Designing a minibinder against a CdiI immunity protein

This site asks a binder to cover aromatic surface while satisfying the charges around it. Tryptophan, tyrosine and phenylalanine side chains lie among carboxylates, arginines and polar loops, and any polar group that loses its water needs a new partner. The target is a bacterial CdiI immunity protein domain-containing protein, possibly just one domain of it.

Target sequence: MTIPDHLRRHSTRQAIDALAARFDLPNHPGMQDWEWEVADPSRLDEFIAAYEAGGLSEDERFTLMETIIQSFEDGDQAPERDPRWAHVLGLLDRNVGLHGPSIWYWSAPENDARRETFRVSLTIRDVLAKHRAWLQR

The starting binder, a helical design of 89 residues: MREKLMREARIIGVKGLFVIYDDLKEKKDPEAEELLEELFDAHKLARQPGASEEAREEFDEALEKYVDARADNEEFRKRVKEIAEKIEA

Modelled complex:
């Protein structure tokens, strides 16, 4: 499955710098996939609240959602056992124009029998299935 | 090797490399797919808090191996540069 080019989105340096400053997170040239490296399950309430408070640009919301999803993936319990995960799935469901690339990536629709299936994929696939026609050509 | 290409690849990260792989329809290239899966696995281990130096070295090696395997592909190089520029804009 390939997402249309006009929906593609990446974490930008500007969004990374703004979020790192906001959350007092590490931010140096050696970091790879910054939004995933700074994931922290213990700060999920803080990340989700900031996402919903408003005042973030689209690039900042996109980048922060990547950190939120990775934080659930890194957590001690399965995401579906955390009530906050159902809430986040709702945010993805209502904002597919912004989060389509994340829904596609984390559902892992192109990597079927891989050893490293994401725990979050099980439920994100339901969001992908609901919006598949809109996200695909 | 292509130091500029490698620097750009580090900017776009593992997610960016996966997006390019999918866009270029290299799903039926088993070697590229295997190398990308190895890169993803190595990245997951290397980003863990307290990850060993060995884990980080394995990630660096997997990244270089994947980029080197794709370096002769002109469209790959073009897409890596485009995405890196968007990220750093």
């Amino acid at each position: 499955m390939t997402i249309p080019d006009h929906l593609r989105r990446h974490s930008t340096r500007q969004a990374i710098d703004a979020l790192a400053a906001r959350f007092d997170l590490p931010n140096h040239p050696g970091m790879q996939d910054w939004e995933w490296e700074v994931a922290d399950p213990s700060r999920l309430d803080e990340f989700i609240a900031a996402y919903e408070a408003g005042g973030l640009s689209e690039d900042e919301r996109f980048t922060l959602m990547e950190t939120i999803i990775q934080s659930f993936e890194d957590g001690d319990q399965a995401p579906e056992r955390d009530p906050r995960w159902a809430h986040v799935l709702g945010l993805l469901d209502r904002n597919v124009g912004l989060h389509g690339p994340s829904i596609w990536y984390w559902s892992a629709p192109e990597n079927d029998a891989r050893r490293e299936t994401f725990r979050v994929s099980l439920t994100i696939r339901d969001v992908l299935a609901k919006h598949r026609a809109w996200l695909q050509r | 090797m292509r130091e500029k290409l490698m620097r750009e690849a580090r900017i776009i990260g593992v997610k960016g490399l996966f997006v390019i792989y999918d866009d270029l329809k290299e799903k039926k290239d088993p070697e590229a797919e295997e190398l990308l899966e190895e890169l993803f696995d190595a990245h997951k281990l290397a980003r863990q808090p307290g990850a060993s130096e060995e884990a980080r070295e394995e990630f660096d090696e997997a990244l270089e191996k994947y980029v080197d395997a794709r370096a002769d592909n002109e469209e790959f190089r073009k897409r890596v540069k485009e995405i890196a520029e968007k990220i750093e804009a």

All structures and outcomes here are computed predictions, and none has been measured. Each mutant is built on and compared with the template, meaning the best design so far.

1. D23E/F40R. Binder D23, in helix 2, forms a salt bridge with target R8, while F40, in helix 3, rests against target F118. Given these changes, the model expects diminished binding. E23 keeps the salt bridge and R40 still meets F118, so the contacts offer no clear explanation, and neither change can be blamed alone. The starting design remains the template.

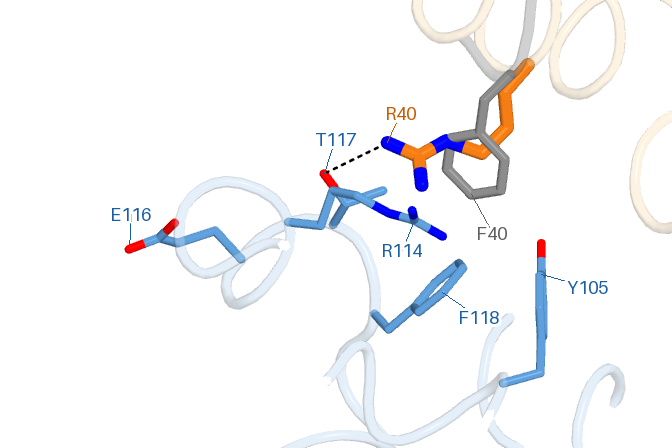
F40R near target Y105, R114 and F118, with the old side chain in gray, the new one in orange and target residues in blue. These views use one predicted model apiece and draw its polar contacts as dashes; a bond that most other predictions lack is treated as absent in the text.

2. F18Y/I87D. F18, in helix 2, lies against target W104 and Y105. I87, in helix 5, contacts target H10 and makes a backbone-to-backbone hydrogen bond with target R13. The predicted effect is a large decrease in binding. The binder can no longer be placed reliably, so there are no new contacts to read. Both changes add polarity at packing positions, and either could be responsible.

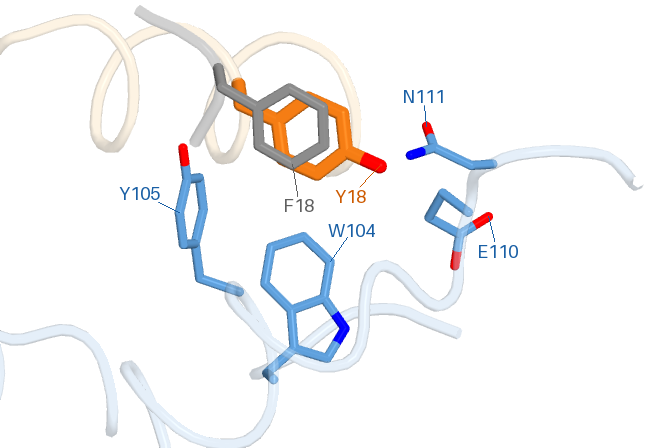
F18Y beside target W104, Y105 and E110.

3. G13Y/I87N. G13 sits in a binder loop and only grazes target D33, and I87 is the contact with target H10 and R13. The model suggests much looser binding, with no dependable pose. A loop glycine may be hard to replace with a bulky ring, and asparagine is a poor mimic of isoleucine, but the two effects cannot be separated here.

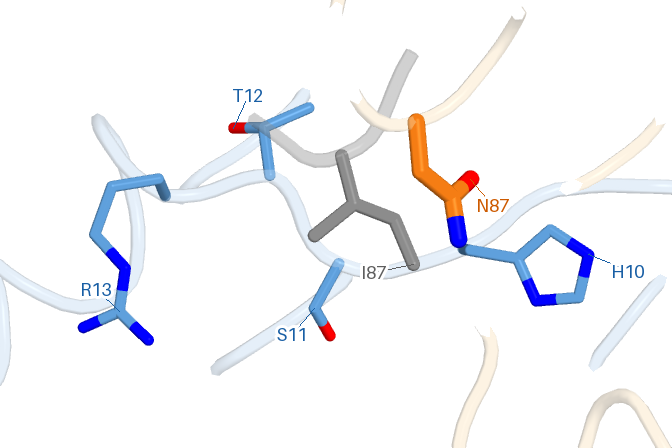
I87N alongside target H10, S11, T12 and R13.

4. D23F/L63D. D23 pairs with target R8, and L63, in helix 4, brushes target Q32. The model expects essentially unaltered binding, so the template stays. F23 leans on R8, D63 hydrogen-bonds to Q32, and binder K15 loses contact with target Y105. Either the salt bridge at position 23 is dispensable or the new contacts make up for it.

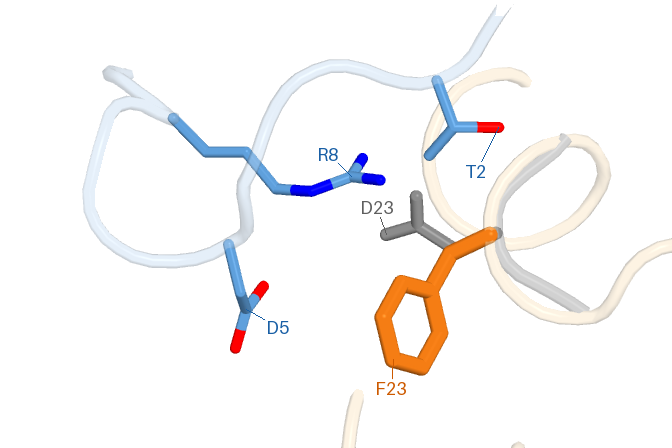
D23F near target T2, D5 and R8.

5. F40M/R56H. F40 touches target F118, while R56, in helix 4, has no consistent partner. The predicted effect on binding is negligible, and neither change is kept. M40 contacts target R114 instead, and binder R47 picks up target E37. Binder F18 and H43 lose target W104 and W36, respectively. Position 40 apparently does not need an aromatic ring.

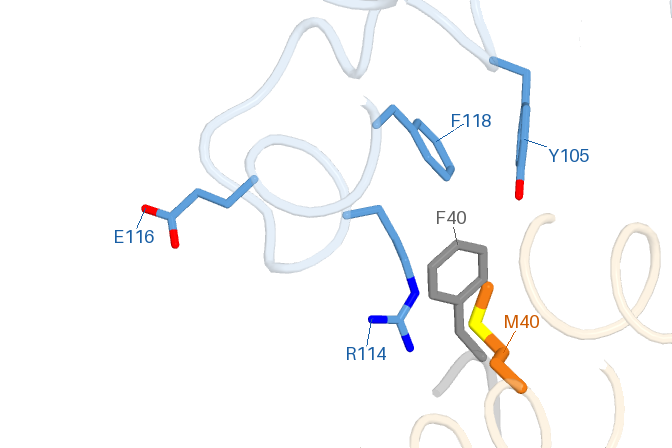
F40M among target Y105, R114, E116 and F118.

6. I87S. This alters only the residue that meets target H10 and the backbone of R13. The modeling points to far weaker binding, and no reliable complex emerges. Serine has the same backbone groups, so the likely loss is the hydrophobic side chain, which may hold those groups in register with the target. That would also fit mutants 2 and 3, where position 87 becomes polar.

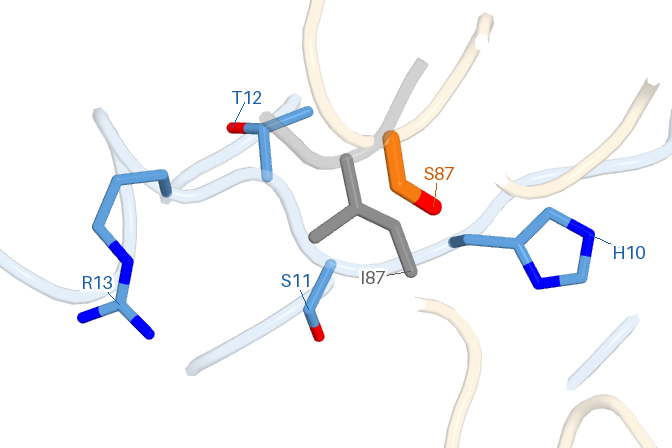
I87S next to the target stretch from H10 to R13.

7. K27T/H43W. Loop residue K27 has no lasting target contact, whereas H43, in helix 3, sits against target D33 and W36. Given this pair, expected binding is greatly diminished, and the binder's placement is uncertain. Crowding by the larger indole is a reasonable guess, although the loop change may contribute.

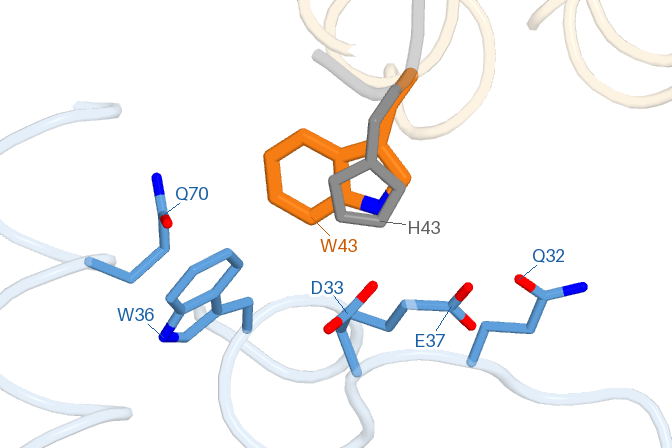
H43W near target D33, W36, E37 and Q70.

8. H43I/I83H. H43 contacts target D33 and W36, and I83, in helix 5, contacts target H10. Predicted binding shows no real difference, leaving the template as it is. I43 hardly reaches D33, but H83 both touches and hydrogen-bonds to H10. Binder K86 also meets H10, while binder E88 loses its salt bridge to target R13. Gains and losses may roughly cancel.

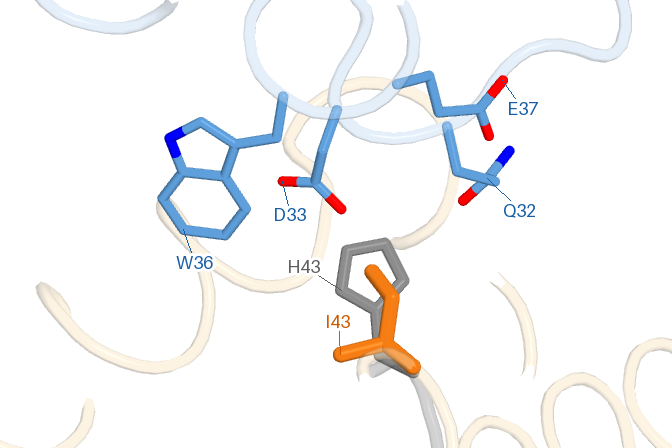
H43I beside target Q32, D33, W36 and E37.

9. K15E. K15, in helix 2, runs along target W36 and Y105, forms a salt bridge with target E66 and has a backbone hydrogen bond to target D33. The model suggests that this loosens binding severely, and it finds no trustworthy pose. The charge reversal probably puts a carboxylate near E66, replacing attraction with repulsion where water has limited access.

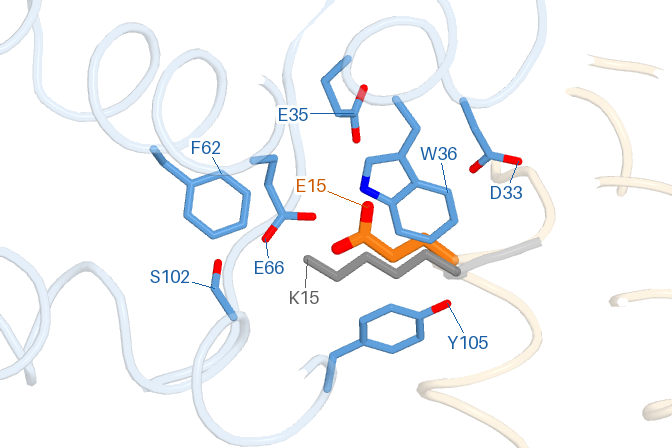
K15E among target D33, W36, E66 and Y105.

10. F59S/A89N. F59, in helix 4, lies against target Q32, and the terminal A89 skims target Q14. The model expects diminished binding. Neither new residue keeps a steady contact. Binder D60 gains a hydrogen bond to Q32, but binder R10, F18 and H43 lose their packing against target Q32, W104 and W36, respectively. Removing the phenyl ring may unsettle the wider interface, though that change is not tested alone.

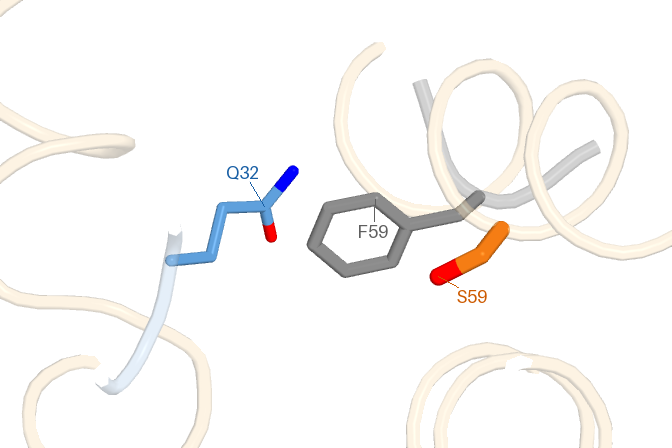
F59S next to target Q32.

11. V19W. V19, in helix 2, makes only glancing contact with target R8 and W104. The predicted effect on binding is about nil, so the change is not adopted. W19 reaches target I3, R8, H10, P101 and W104. Binder F18 and E37 gain target R114 and A113, respectively, while binder F40 loses target F118. There seems to be room for a large ring, but extra packing alone brings no evident benefit.

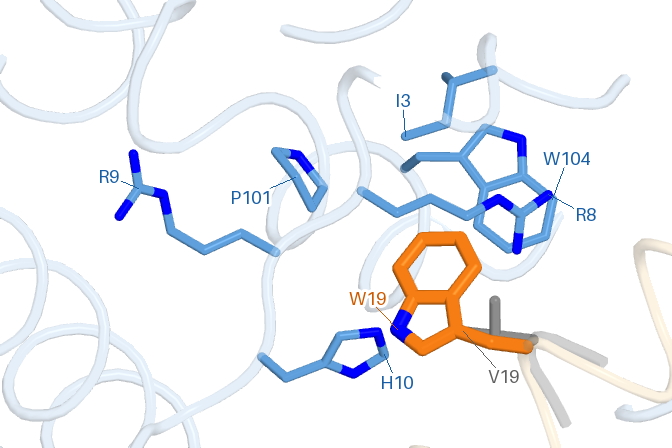
V19W among target I3, R8, H10, P101 and W104.

12. F40Y/H43M. Both sit in helix 3, F40 against target F118 and H43 against target D33 and W36. The modeled complex suggests looser binding. Y40 contacts target W36, T117 and F118, and M43 keeps only W36. Some contacts appear elsewhere, but binder K15 loses target Y105 and binder F18 loses target W104. Repacking helix 3 may come at the expense of helix 2.

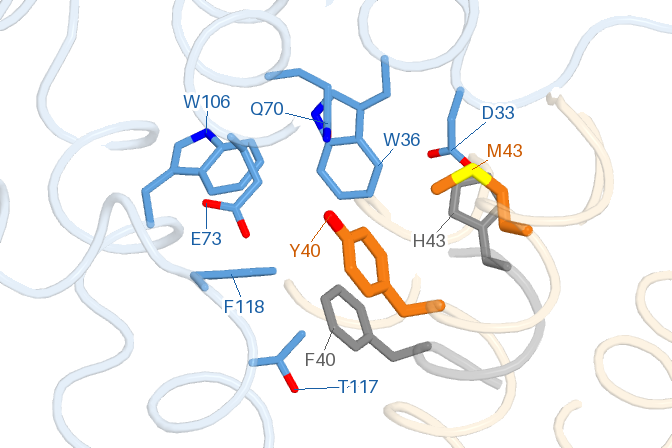
F40Y/H43M near target D33, W36, T117 and F118.

13. D23S/H43S. D23 supplies the salt bridge to target R8, and H43 the contact with target D33 and W36. Given two serines, the model expects reduced binding. S23 touches target I3, and S43 has no regular partner. A new salt bridge between binder E37 and target R115 apparently fails to compensate. Mutants 4 and 8 tolerate changes at these positions, but each also adds a hydrogen bond elsewhere.

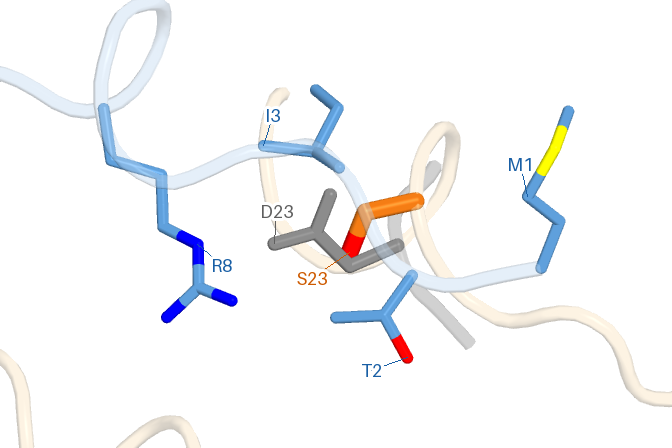
D23S near target M1, T2, I3 and R8.

14. K15Y/V19Y. K15 pairs with target E66 and lies along target W36 and Y105, while V19 scarcely reaches target R8 and W104. The predicted effect is an increase in binding, and this mutant becomes the template. Y15 nestles against target W36, F62, E66 and Y105 and hydrogen-bonds to E66. Y19 contacts target R8, H10 and P101 and hydrogen-bonds to the backbone of target R9. The pose shifts: binder R10 gains hydrogen bonds to target Q32, binder V14 trades its bond to target D33 for packing against W36, and binder R47 loses its salt bridge to target D74. Each tyrosine offers both a ring and a hydroxyl, which plausibly suits this mixed surface, but the result belongs to the pair.

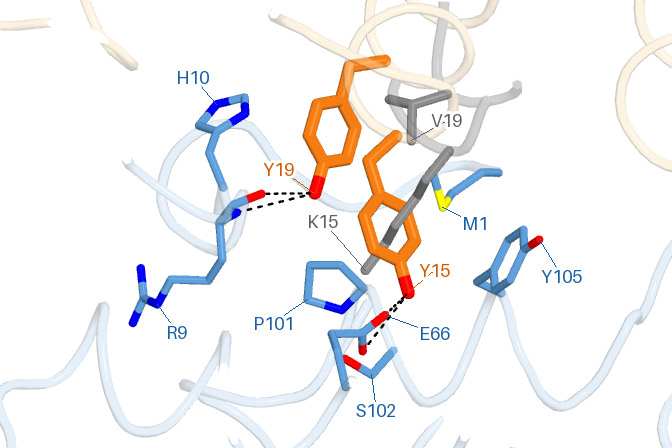
K15Y/V19Y with target R9, H10, E66, P101 and Y105.

15. F40R. In the new template, F40 rests against target Y105. The modeled complex suggests tighter binding, and the change is carried forward with both tyrosines. R40 has no persistent target contact, and target Q32 loses a hydrogen bond from binder R10 and its packing with binder F59, so the contacts do not explain the gain. Mutant 1 includes the same change and fares worse, but it also carries D23E and lacks the tyrosines.

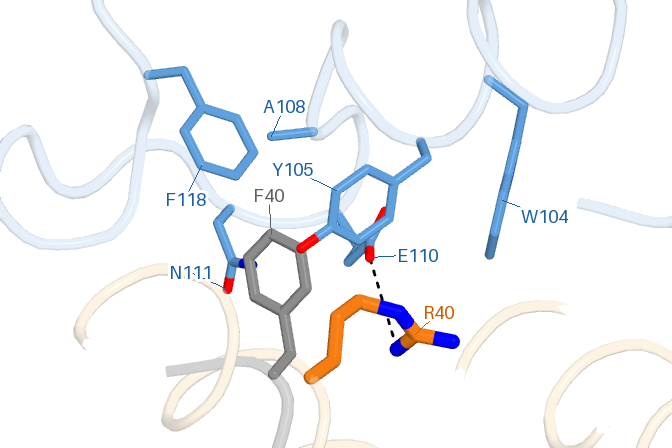
F40R near target Y105, A108, E110 and F118.

16. Y19V. This restores the original valine where Y19 touches target R8, H10 and P101 and bonds to the R9 backbone. The model expects sharply diminished binding. V19 reaches only H10, the pose shifts, and binder Y15 loses target E66 and P101, while the earlier bond from binder V14 to target D33 returns. Y19 therefore appears to support the pose in which Y15 engages E66.

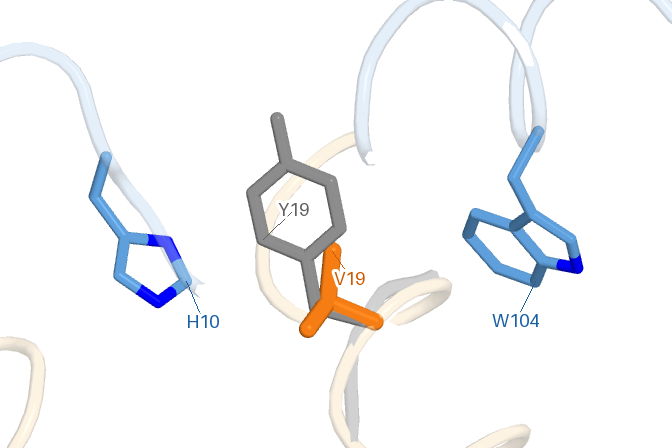
Y19V near target H10 and W104, with the old binder laid onto the new pose.

17. Y19P/E88W. Y19 lies between target P101 and the R8 to H10 loop, and E88, in helix 5, forms a salt bridge with target R13. The predicted effect is a steep drop in binding, with no credible placement of the binder. Proline removes the ring and hydroxyl and probably distorts helix 2. Losing the salt bridge may add to the cost, although mutant 8 tolerates its loss.

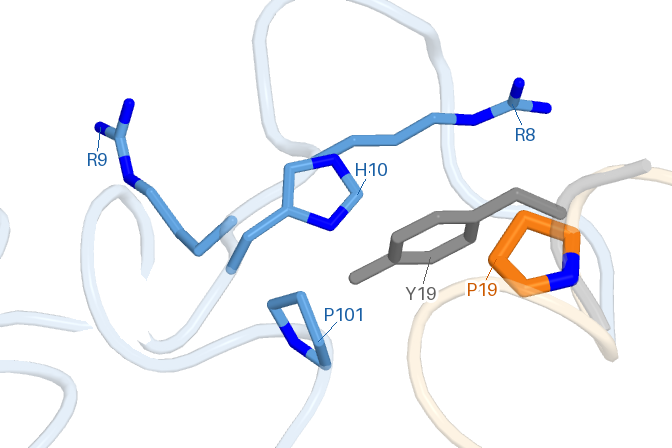
Y19P near target R8, R9, H10 and P101, with the mutant laid onto the template's pose.

18. D22P. D22, in helix 2, has only marginal contact with target M1, T2, I3 and R8. The modeled complex suggests much looser binding. P22 meets target T2 and W104, but the pose shifts, binder Y15 loses target E66, and binder R10 loses its backbone hydrogen bond to target Q32. Proline cannot donate a helical hydrogen bond, so it likely disturbs the helix that presents both tyrosines.

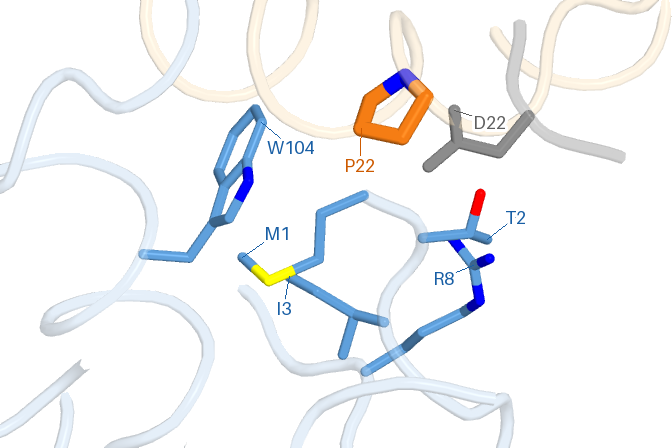
D22P near target T2, I3, R8 and W104.

19. Y15E/D41F. Y15 contacts target W36, F62, P101 and Y105 and hydrogen-bonds to target E66, while D41, in helix 3, just brushes target N111. Given these changes, the model expects far weaker binding and settles on no reliable pose. As in mutant 9, a carboxylate facing E66 is the likely problem, though a contribution from D41F cannot be excluded.

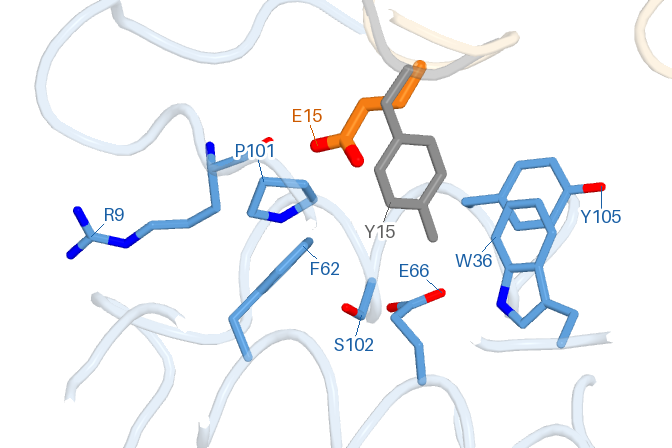
Y15E among target W36, F62, E66 and Y105, with the mutant laid onto the template's pose.

The best design overall is mutant 15, which carries K15Y/V19Y/F40R and is predicted to bind far better than the starting design.

Final sequence: MREKLMREARIIGVYGLFYIYDDLKEKKDPEAEELLEELRDAHKLARQPGASEEAREEFDEALEKYVDARADNEEFRKRVKEIAEKIEA

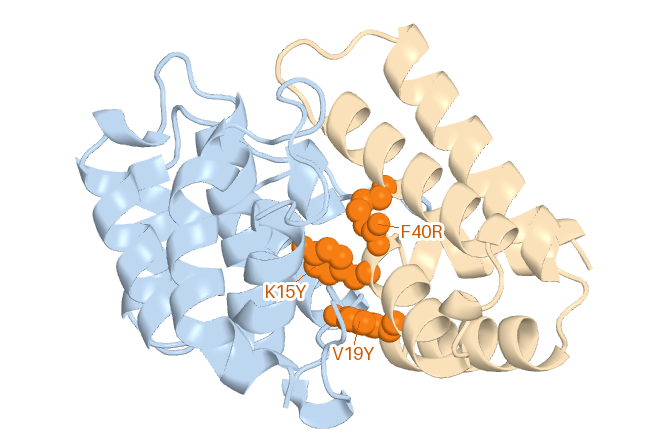
The whole final complex, with the target in pale blue, the binder in pale orange and the side chains that differ from the start as orange spheres.

For this target, the predictions favor an intact helix 2 whose side chains both pack and hydrogen-bond. Tyrosine at binder position 15 lies against target W36, F62 and Y105 and bonds to E66, while tyrosine at 19 covers target H10 and P101 and bonds to the R9 backbone. They also favor keeping the hydrophobic I87 where the binder's backbone pairs with target R13.

In support, binder H43 hydrogen-bonds to target D33 and Y105, binder F18 contacts Y105, and binder R10 engages target Q32. Binder D23 and E88 pair with target R8 and R13, and binder R47 and R56 with target E37. Arginine is favored over phenylalanine at position 40 once the tyrosines are present, for reasons that remain unclear.

The predictions argue against glutamate at 15, a return to valine at 19, proline within helix 2 and small polar residues at 87. Tryptophan at 43 also looks risky, though that evidence comes from a double mutant.